A phenylalanine on one of the target's helices sits at the heart of this site, with valine, leucine and a second phenylalanine nearby and a run of aspartates along one edge. The target is a bacterial plasmid maintenance system antidote protein of the XRE family, and the binder is a helical miniprotein of 84 residues. All structures and binding changes here are a computational model's predictions, not experimental observations.

Target sequence: MNQTQVLRPATPGDVLLSQFLEPNRISQTALATYTGWTRKHVNQLCHGKVAITIDSALILAKVFGNDPDFWLDLQKKVDLWDALHSEDRRSRIDKARPFQLLAA

Starting binder: SIEEFFRSLVRAARRLGMPPSEEADVVNALFQGRRYSRALGEEEIMRELVRELQEAARAGDPERIREVAERAEAAAEEVYRRAQ

Predicted structure:
Amino acid sequence: MNQTQVLRPATPGDVLLSQFLEPNRISQTALATYTGWTRKHVNQLCHGKVAITIDSALILAKVFGNDPDFWLDLQKKVDLWDALHSEDRRSRIDKARPFQLLAA
Amino acid sequence: SIEEFFRSLVRAARRLGMPPSEEADVVNALFQGRRYSRALGEEEIMRELVRELQEAARAGDPERIREVAERAEAAAEEVYRRAQ
């Protein structure tokens, strides 16, 4: 699986809702209690309105007992997909050139 | 079902020492398979993928887990391609 896949990857919020909250019958209000976040912030995360930060990944990993890199990798994958499938961003990225090493 | 999927993946990842990046790939592939099944009303596809994942997890077979994930992603991409 890589950044060239056709379908947009699940956001961390998609995974949080469908794979962590719903299966364990955890409400967004309960998650706010466990994380120390506001209910609004939890809702924004779940709906992809805010990105996972380092702090958010550490907190979610503590709450659910998994590795913070799991949450960060989910965010990275969707961010890469979005960058490569945005015409404007793709165009700017394509202007970059590889560094040309000189023979020693 | 969905609860069994989550528990099976978590147990397999911990038992096998699966890297977080690889676990994220498996979760994404199965999320896409679920979306595909739901969007087209083909719930049997999702049930088969979950069954195969559970079998691979019980066997402690990380390569089989990767194979199931690749098949789920390929199935989702095929549906997207057909909808174009």
């Amino acid at each position: 699986m890589n950044q060239t896949q056709v379908l947009r990857p699940a956001t961390p919020g998609d995974v949080l809702l469908s794979q962590f909250l719903e299966p364990n019958r955890i409400s967004q209000t309960a998650l706010a209690t466990y994380t120390g976040w506001t209910r609004k912030h939890v809702n924004q995360l779940c709906h992809g309105k805010v990105a996972i930060t380092i702090d958010s990944a550490l907190i979610l990993a503590k709450v659910f007992g998994n590795d913070p890199d799991f949450w960060l990798d989910l965010q990275k994958k969707v961010d890469l997909w979005d960058a490569l499938h945005s015409e404007d961003r793709r165009s700017r990225i394509d202007k970059a050139r590889p560094f040309q090493l000189l023979a020693a | 079902s969905i609860e069994e999927f989550f528990r099976s993946l978590v147990r397999a990842a911990r038992r096998l020492g699966m890297p977080p990046s690889e676990e994220a790939d498996v979760v994404n592939a199965l999320f896409q398979g679920r979306r595909y099944s739901r969007a087209l009303g083909e719930e049997e596809i999702m049930r088969e993928l979950v069954r195969e994942l559970q079998e691979a997890a019980r066997a402690g077979d990380p390569e089989r887990i990767r194979e199931v994930a690749e098949r789920a992603e390929a199935a989702a991409e095929e549906v997207y391609r057909r909808a174009q």

The binder's second helix does most of the touching, running from the target's acidic edge across Phe70 to the loop around Pro9. Helix 1 lies by target Gln19, Phe20 and Pro23, and helix 4 meets the target's N-terminal stretch. Each variant is made from, and compared with, the best design so far, which I call the reference.

The first variant is Phe5Gln/Ala69Phe. Binder Phe5, in helix 1, has no lasting target contact, and Ala69, in helix 4, just grazes target Met1. Computed binding goes down, and the complex cannot be modelled reliably. Removing one ring and inserting another may disturb how the binder's helices fit together, though the two effects cannot be separated. The starting design remains the reference.

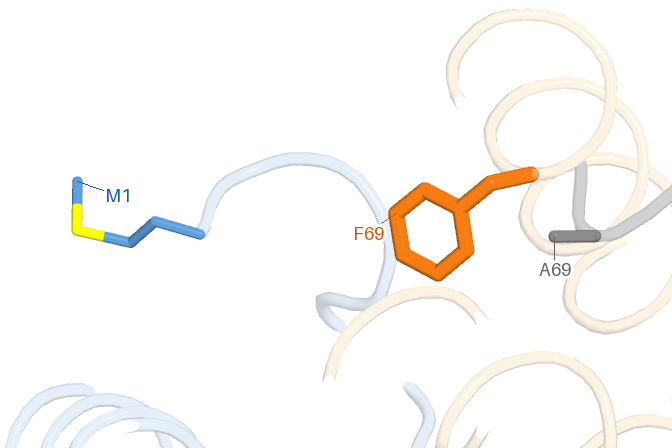
Ala69Phe near target Met1, with the old side chain in gray, the new one in orange and target residues in blue. Each close-up shows one of several predicted models, with close polar atoms joined by dashes; a bond that most other predictions lack is treated as absent in the text.

In Phe31Tyr/Pro62Ala, the outgoing phenylalanine of helix 2 rests against target Ala10, Asp14 and Ser18, while the proline of helix 4 is off the interface. This variant is expected to be a stronger binder and becomes the reference. Tyr31 still lies against Ala10 and Asp14. A ring with a hydroxyl plausibly suits this partly polar patch, but no new hydrogen bond appears, and Ala62 could contribute without touching the target.

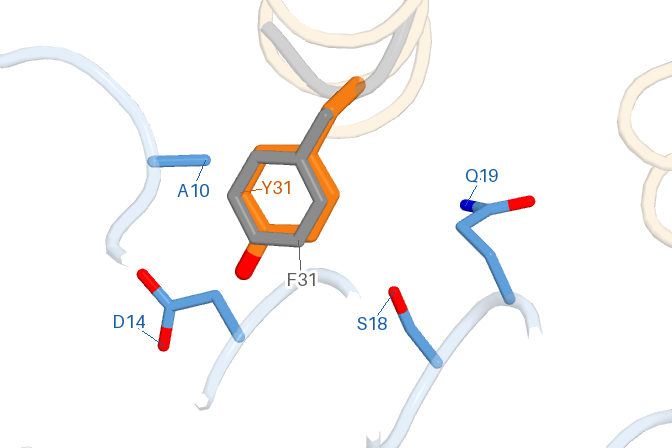
Phe31Tyr with target Ala10, Asp14, Ser18 and Gln19.

Ala24Lys changes a helix 2 residue whose methyl group sits against target Phe70 and Leu74. Computed binding drops sharply, leaving no dependable picture of the complex. There are aspartates nearby for a lysine to pair with, but the spot itself is hydrophobic and probably too tight for a long, charged chain.

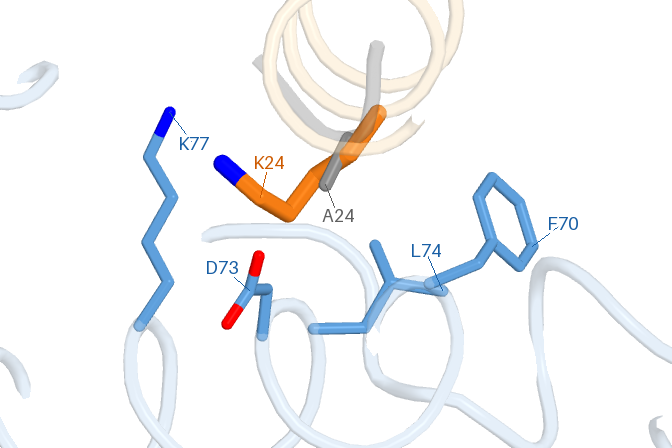
Ala24Lys with target Phe70, Asp73, Leu74 and Lys77.

Phe6Gln/Pro20Tyr alters two helices. Binder Phe6 touches target Gln19, and Pro20, at the start of helix 2, nestles against target Asp67, Asp69 and Phe70. The result is expected to be a much weaker binder, and its placement on the target is uncertain. Tyrosine may be too bulky for the space that the compact proline fills, although this pair alone cannot tell us which replacement is responsible.

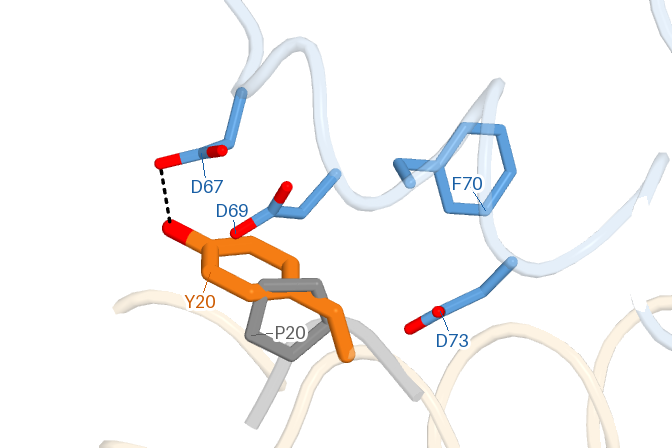
Pro20Tyr with target Asp67, Asp69, Phe70 and Asp73.

Tyr31Asp replaces the binder ring that covers target Ala10 and Asp14. Computed binding falls, and no trustworthy arrangement emerges. Aspartate gives up the broad surface that phenylalanine and tyrosine share, and it would bring a negative charge close to Asp14, so lost packing and repulsion are both likely. Tyr31 stays.

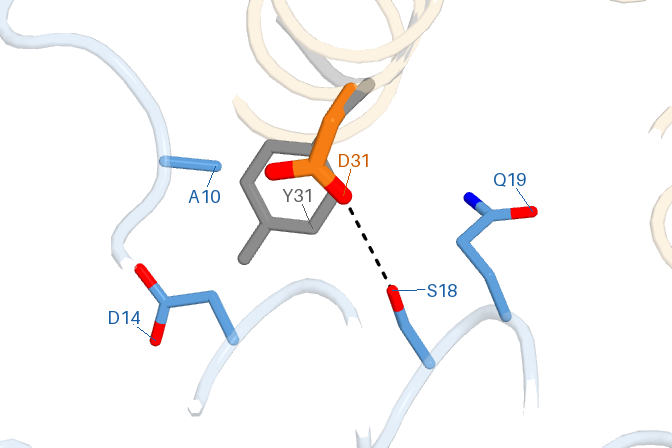
Tyr31Asp with target Ala10, Asp14, Ser18 and Gln19.

Ala24Arg returns to the binder alanine beside target Phe70 and Leu74. Computed binding goes far down, with no reliable bound structure to inspect. Arginine and lysine behave alike here, which suggests a shortage of room. Since both are also positive, size and charge remain entangled.

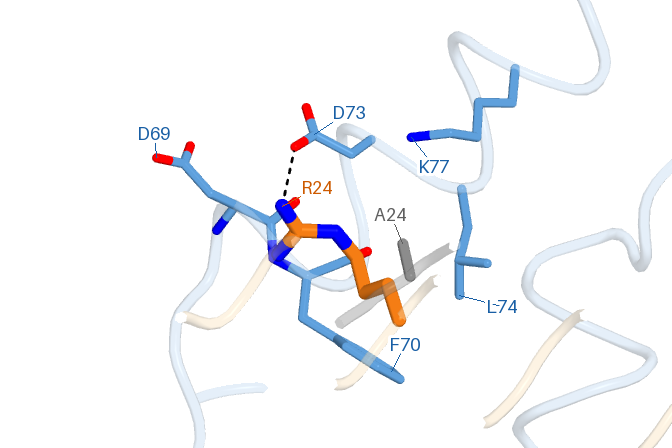
Ala24Arg with target Asp69, Phe70, Asp73, Leu74 and Lys77.

Glu23Leu/Val27Tyr changes neighboring turns of helix 2. Both old residues touch target Phe70, and the valine also meets Val15. Computed binding goes up, and both replacements enter the reference. Leu23 keeps the Phe70 contact, while Tyr27 spreads over target Gln19, Phe20 and Phe70 and makes a backbone hydrogen bond to Gln19. Leucine is probably a better neighbor than a carboxylate for an aromatic ring near aspartates, and tyrosine covers more surface than valine. Either could account for the gain.

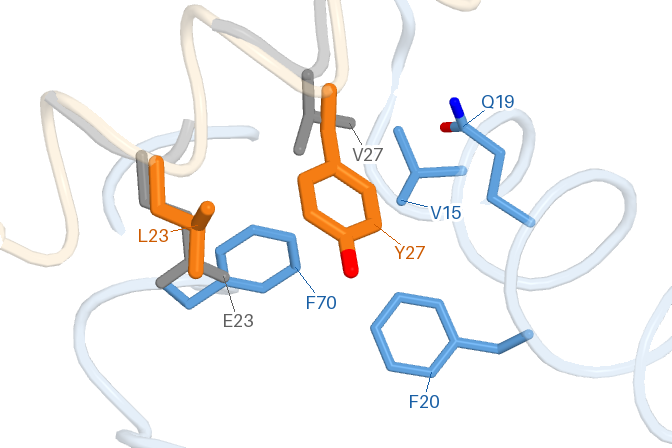
Glu23Leu and Val27Tyr with target Val15, Gln19, Phe20 and Phe70.

Leu40Tyr lies farther along helix 2, where the leucine makes no regular contact with the target. A weaker binder is expected, so the leucine is retained. The tyrosine does not engage the target either, but binder Phe6 loses target Gln19, and binder Ser21 now bonds to target Lys77 through its backbone in place of its side chain. The larger ring may shift the binder's own packing.

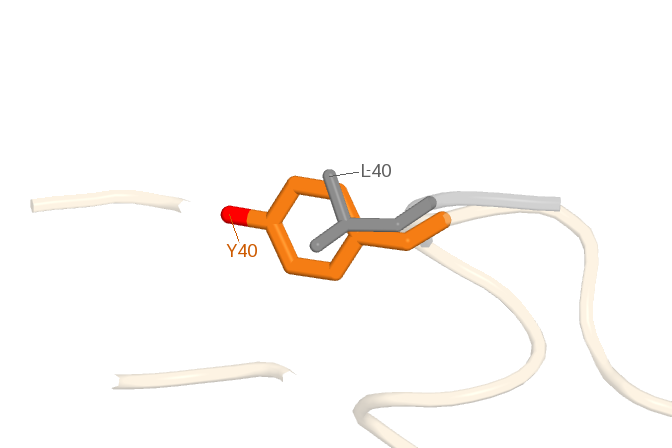
Leu40Tyr, with no target residue near enough to show.

Gln54Glu adds a charge in helix 3, at a residue outside the interface. Computed binding is essentially unchanged, and the reference keeps its glutamine. The glutamate also stays clear of the target, and its similar shape presumably makes it easy to accommodate.

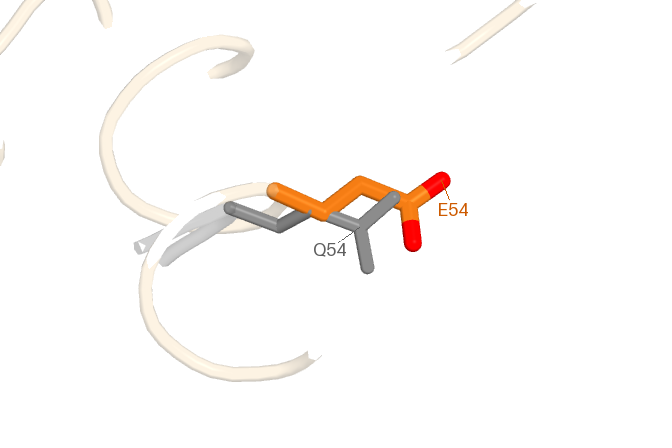
Gln54Glu, with no target residue in drawing range.

Asn28Ile replaces a helix 2 residue that leans on target Pro9 and hydrogen bonds to the backbone of Ala10. This is expected to be a far weaker binder, and the model cannot settle how it sits. Isoleucine has no polar group to offer the loop's backbone, so it probably removes an important anchor.

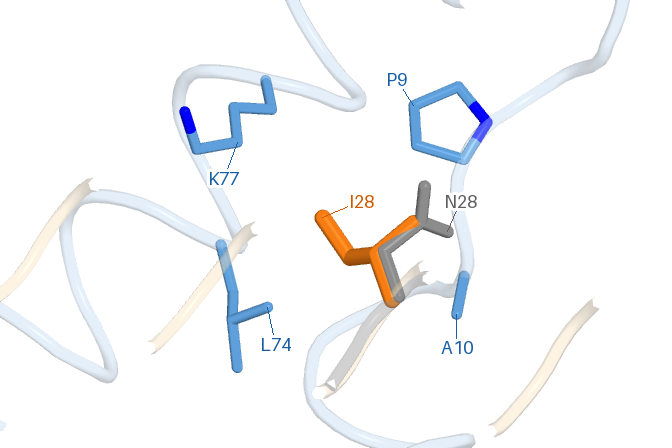
Asn28Ile with target Pro9, Ala10, Leu74 and Lys77.

Gly33Val/Glu70Arg changes binder positions in helices 2 and 4, neither of which holds a contact with the target. Computed binding rises, and the pair is carried forward. The new side chains also stay off the target, though binder Ser21 gains a backbone hydrogen bond to target Lys77. Replacing a flexible glycine might steady the main binding helix, and the charge reversal might suit the acidic site from a distance, but neither effect is isolated.

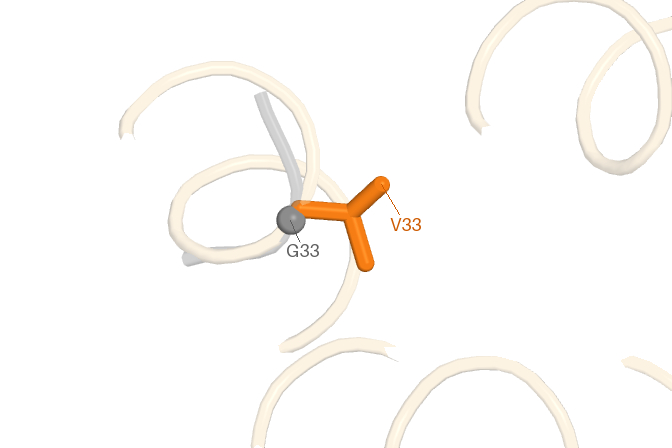
Gly33Val, with no target residue close enough to appear.

In Leu23Gly/Tyr27Phe, the binder's leucine starts out against target Phe70, and its tyrosine against Val15, Gln19, Phe20 and Phe70. Computed binding goes down, so the reference stands. Phe27 preserves all of those contacts and the backbone hydrogen bond to Gln19, whereas Gly23 hardly reaches Phe70. That points toward the glycine, which loses packing and tends to loosen helices, although the missing hydroxyl may matter too.

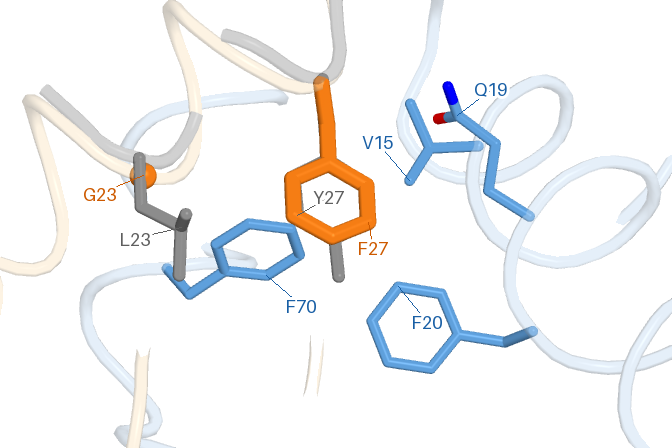
Leu23Gly and Tyr27Phe with target Val15, Gln19, Phe20 and Phe70.

Phe6Gln/Tyr27Asn exchanges two binder rings for amides. Phe6 now touches target Gln19 and Pro23, and Tyr27 has the contacts just described. Computed binding holds about level, and the variant is not adopted. Gln6 lies against target Phe20, and Asn27 against Val15 and Phe70. Binder Glu3 moves from target Pro23 to Asn24, gaining a backbone hydrogen bond, and binder Arg34 bonds to the backbone of target Ser18. These polar contacts may offset the lost aromatic surface. Neither ring seems indispensable, which makes Pro20Tyr the likelier cause of the drop with Phe6Gln/Pro20Tyr.

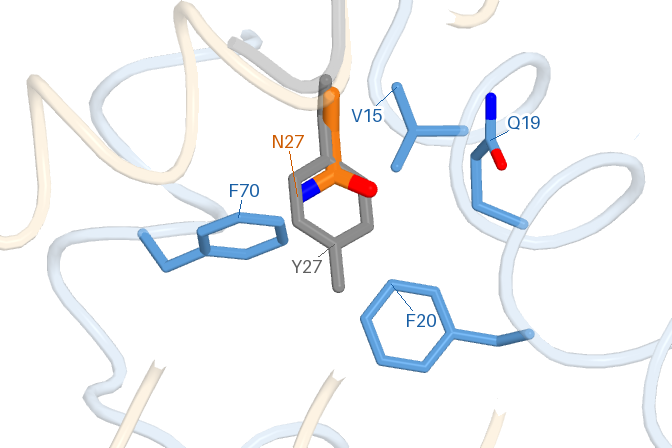
Tyr27Asn with target Val15, Gln19, Phe20 and Phe70.

Asn28Tyr puts a ring where the binder's amide meets target Pro9 and the Ala10 backbone. Computed binding falls steeply, and no convincing complex is found. Tyrosine can form hydrogen bonds, but its hydroxyl sits much farther from the helix. Taken with the isoleucine result, this suggests that the loop needs a polar group on a short side chain.

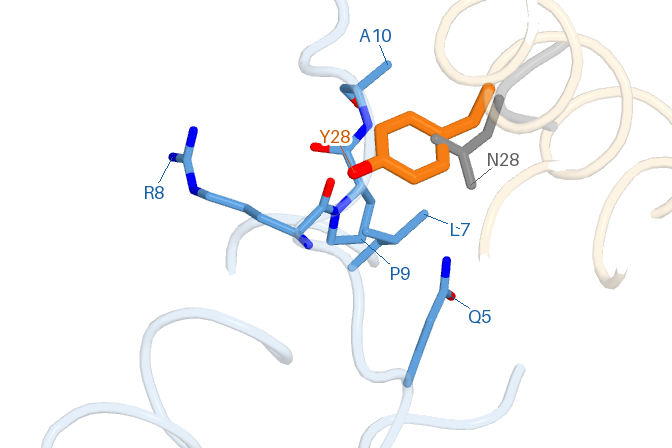
Asn28Tyr laid onto the reference's pose, with target Gln5, Leu7, Arg8, Pro9 and Ala10.

Met18Phe is in the loop between binder helices 1 and 2, where the methionine has no persistent target contact. The variant is expected to bind more strongly and takes over as the reference. Phe18 has no such contact either. Elsewhere, binder Ala24 picks up target Lys77 and binder Arg34 bonds to the backbone of target Ser18, while Glu3 and Phe6 in helix 1 lose their packing against the target. The ring may adjust how the two helices sit, but the contacts give no clear explanation.

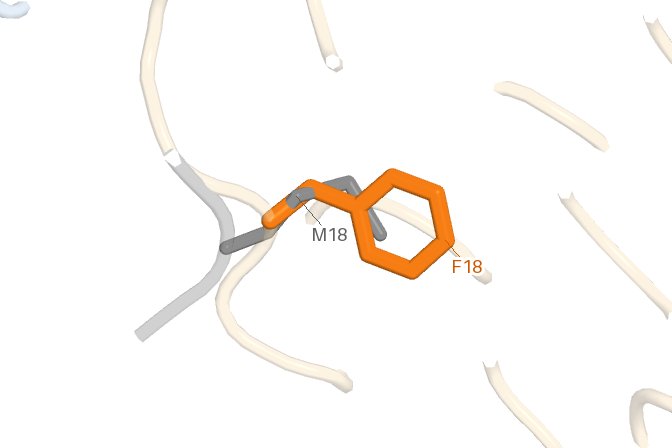
Met18Phe, with no target residue near enough to draw.

Pro20Asp replaces the binder proline lying against target Asp67, Asp69 and Phe70. A much weaker binder is expected, with no well-defined position on the target. A carboxylate would probably be repelled by these aspartates. Since the variant with uncharged tyrosine here also fares badly, proline's compact, rigid shape may matter as well.

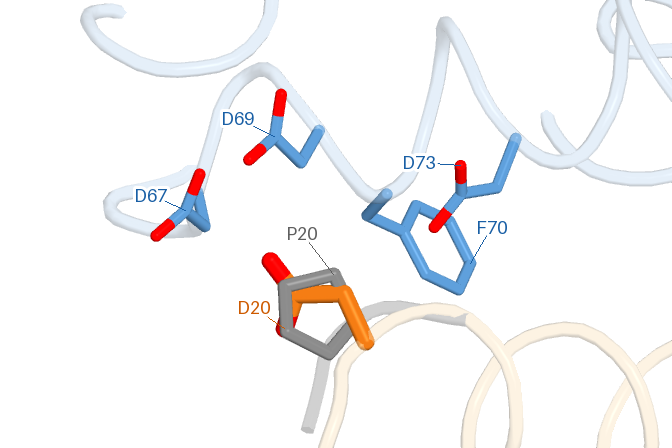
Pro20Asp with target Asp67, Asp69, Phe70 and Asp73.

Ala57Leu enlarges a helix 3 residue that sits apart from the target. Computed binding goes up, and the leucine joins the reference. It stays off the interface, but binder Glu3 regains target Pro23, and Phe6 regains Gln19 and Pro23. Meanwhile binder Ser21 loses its backbone bond to target Asp73, and the contacts gained with Met18Phe disappear. Better packing within the binder is a possible reason, as this exchange of contacts does not itself explain the gain.

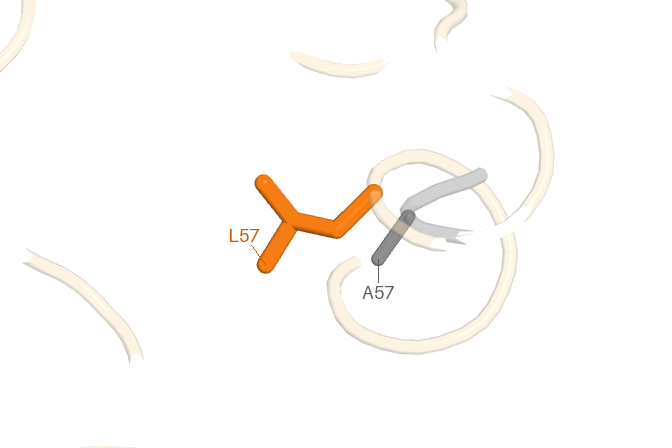
Ala57Leu, with the old binder laid onto the new pose and no target residue close enough to show.

Leu30Gln changes a helix 2 leucine that only brushes target Gln19. Computed binding goes down by a large margin. Yet Gln30 both touches Gln19 and hydrogen bonds to it, and binder Ser21 and Ala24 recover their lost contacts with target Asp73 and Lys77. Against that, binder Glu3 and Phe6 lose their packing on the target. The leucine may help hold helix 1 in place, a role that a new hydrogen bond would not replace.

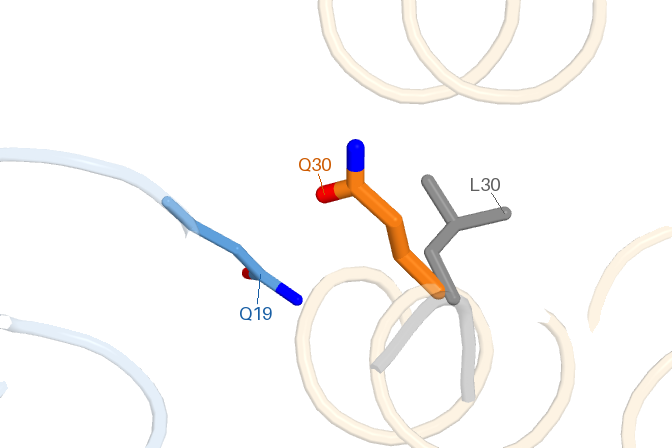
Leu30Gln with target Gln19.

The best design overall is therefore the reference reached with Ala57Leu. It carries Met18Phe/Glu23Leu/Val27Tyr/Phe31Tyr/Gly33Val/Ala57Leu/Pro62Ala/Glu70Arg, its interface is modelled with confidence, and it is expected to be a far stronger binder than the starting design.

Final binder: SIEEFFRSLVRAARRLGFPPSELADVYNALYQVRRYSRALGEEEIMRELVRELQEALRAGDAERIREVARRAEAAAEEVYRRAQ

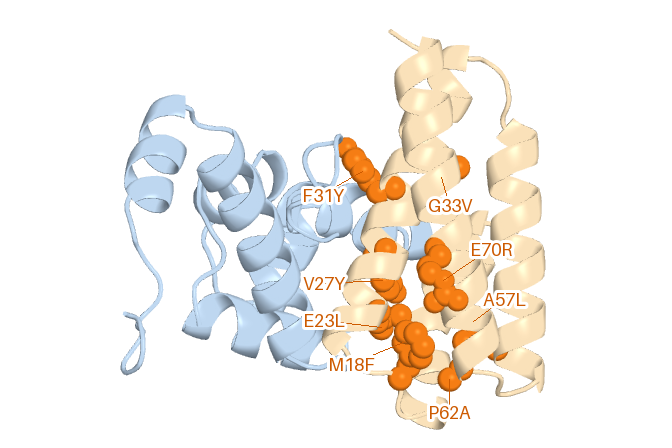
The whole final complex, with the target in pale blue, the binder in pale orange and the side chains that differ from the start as orange spheres.

For this target, the predictions favor a helix laid closely across Phe70. On the binder, that means a compact proline at 20 beside the acidic edge, a small alanine at 24 against target Phe70 and Leu74, and an asparagine at 28 to meet the backbone of target Ala10. They also favor an aromatic ring at 31 and, on the evidence of paired replacements only, leucine at 23. Position 27 carries tyrosine but appears more adaptable, as does position 6. Around this center, binder Ser21 and Asp25 make polar contacts with target Lys77, while binder Arg7, Arg14 and Gln32 hydrogen bond to the target's backbone.

The predictions argue against long positive side chains at 24, acidic ones at 20 or 31 near the target's aspartates, bulky ones at 28, and probably glycine at 23. Positions with little or no target contact deserve attention too, since computed binding is better with leucine kept at 30 and 40, phenylalanine at 18 and leucine at 57, possibly because they support the helices that meet the target.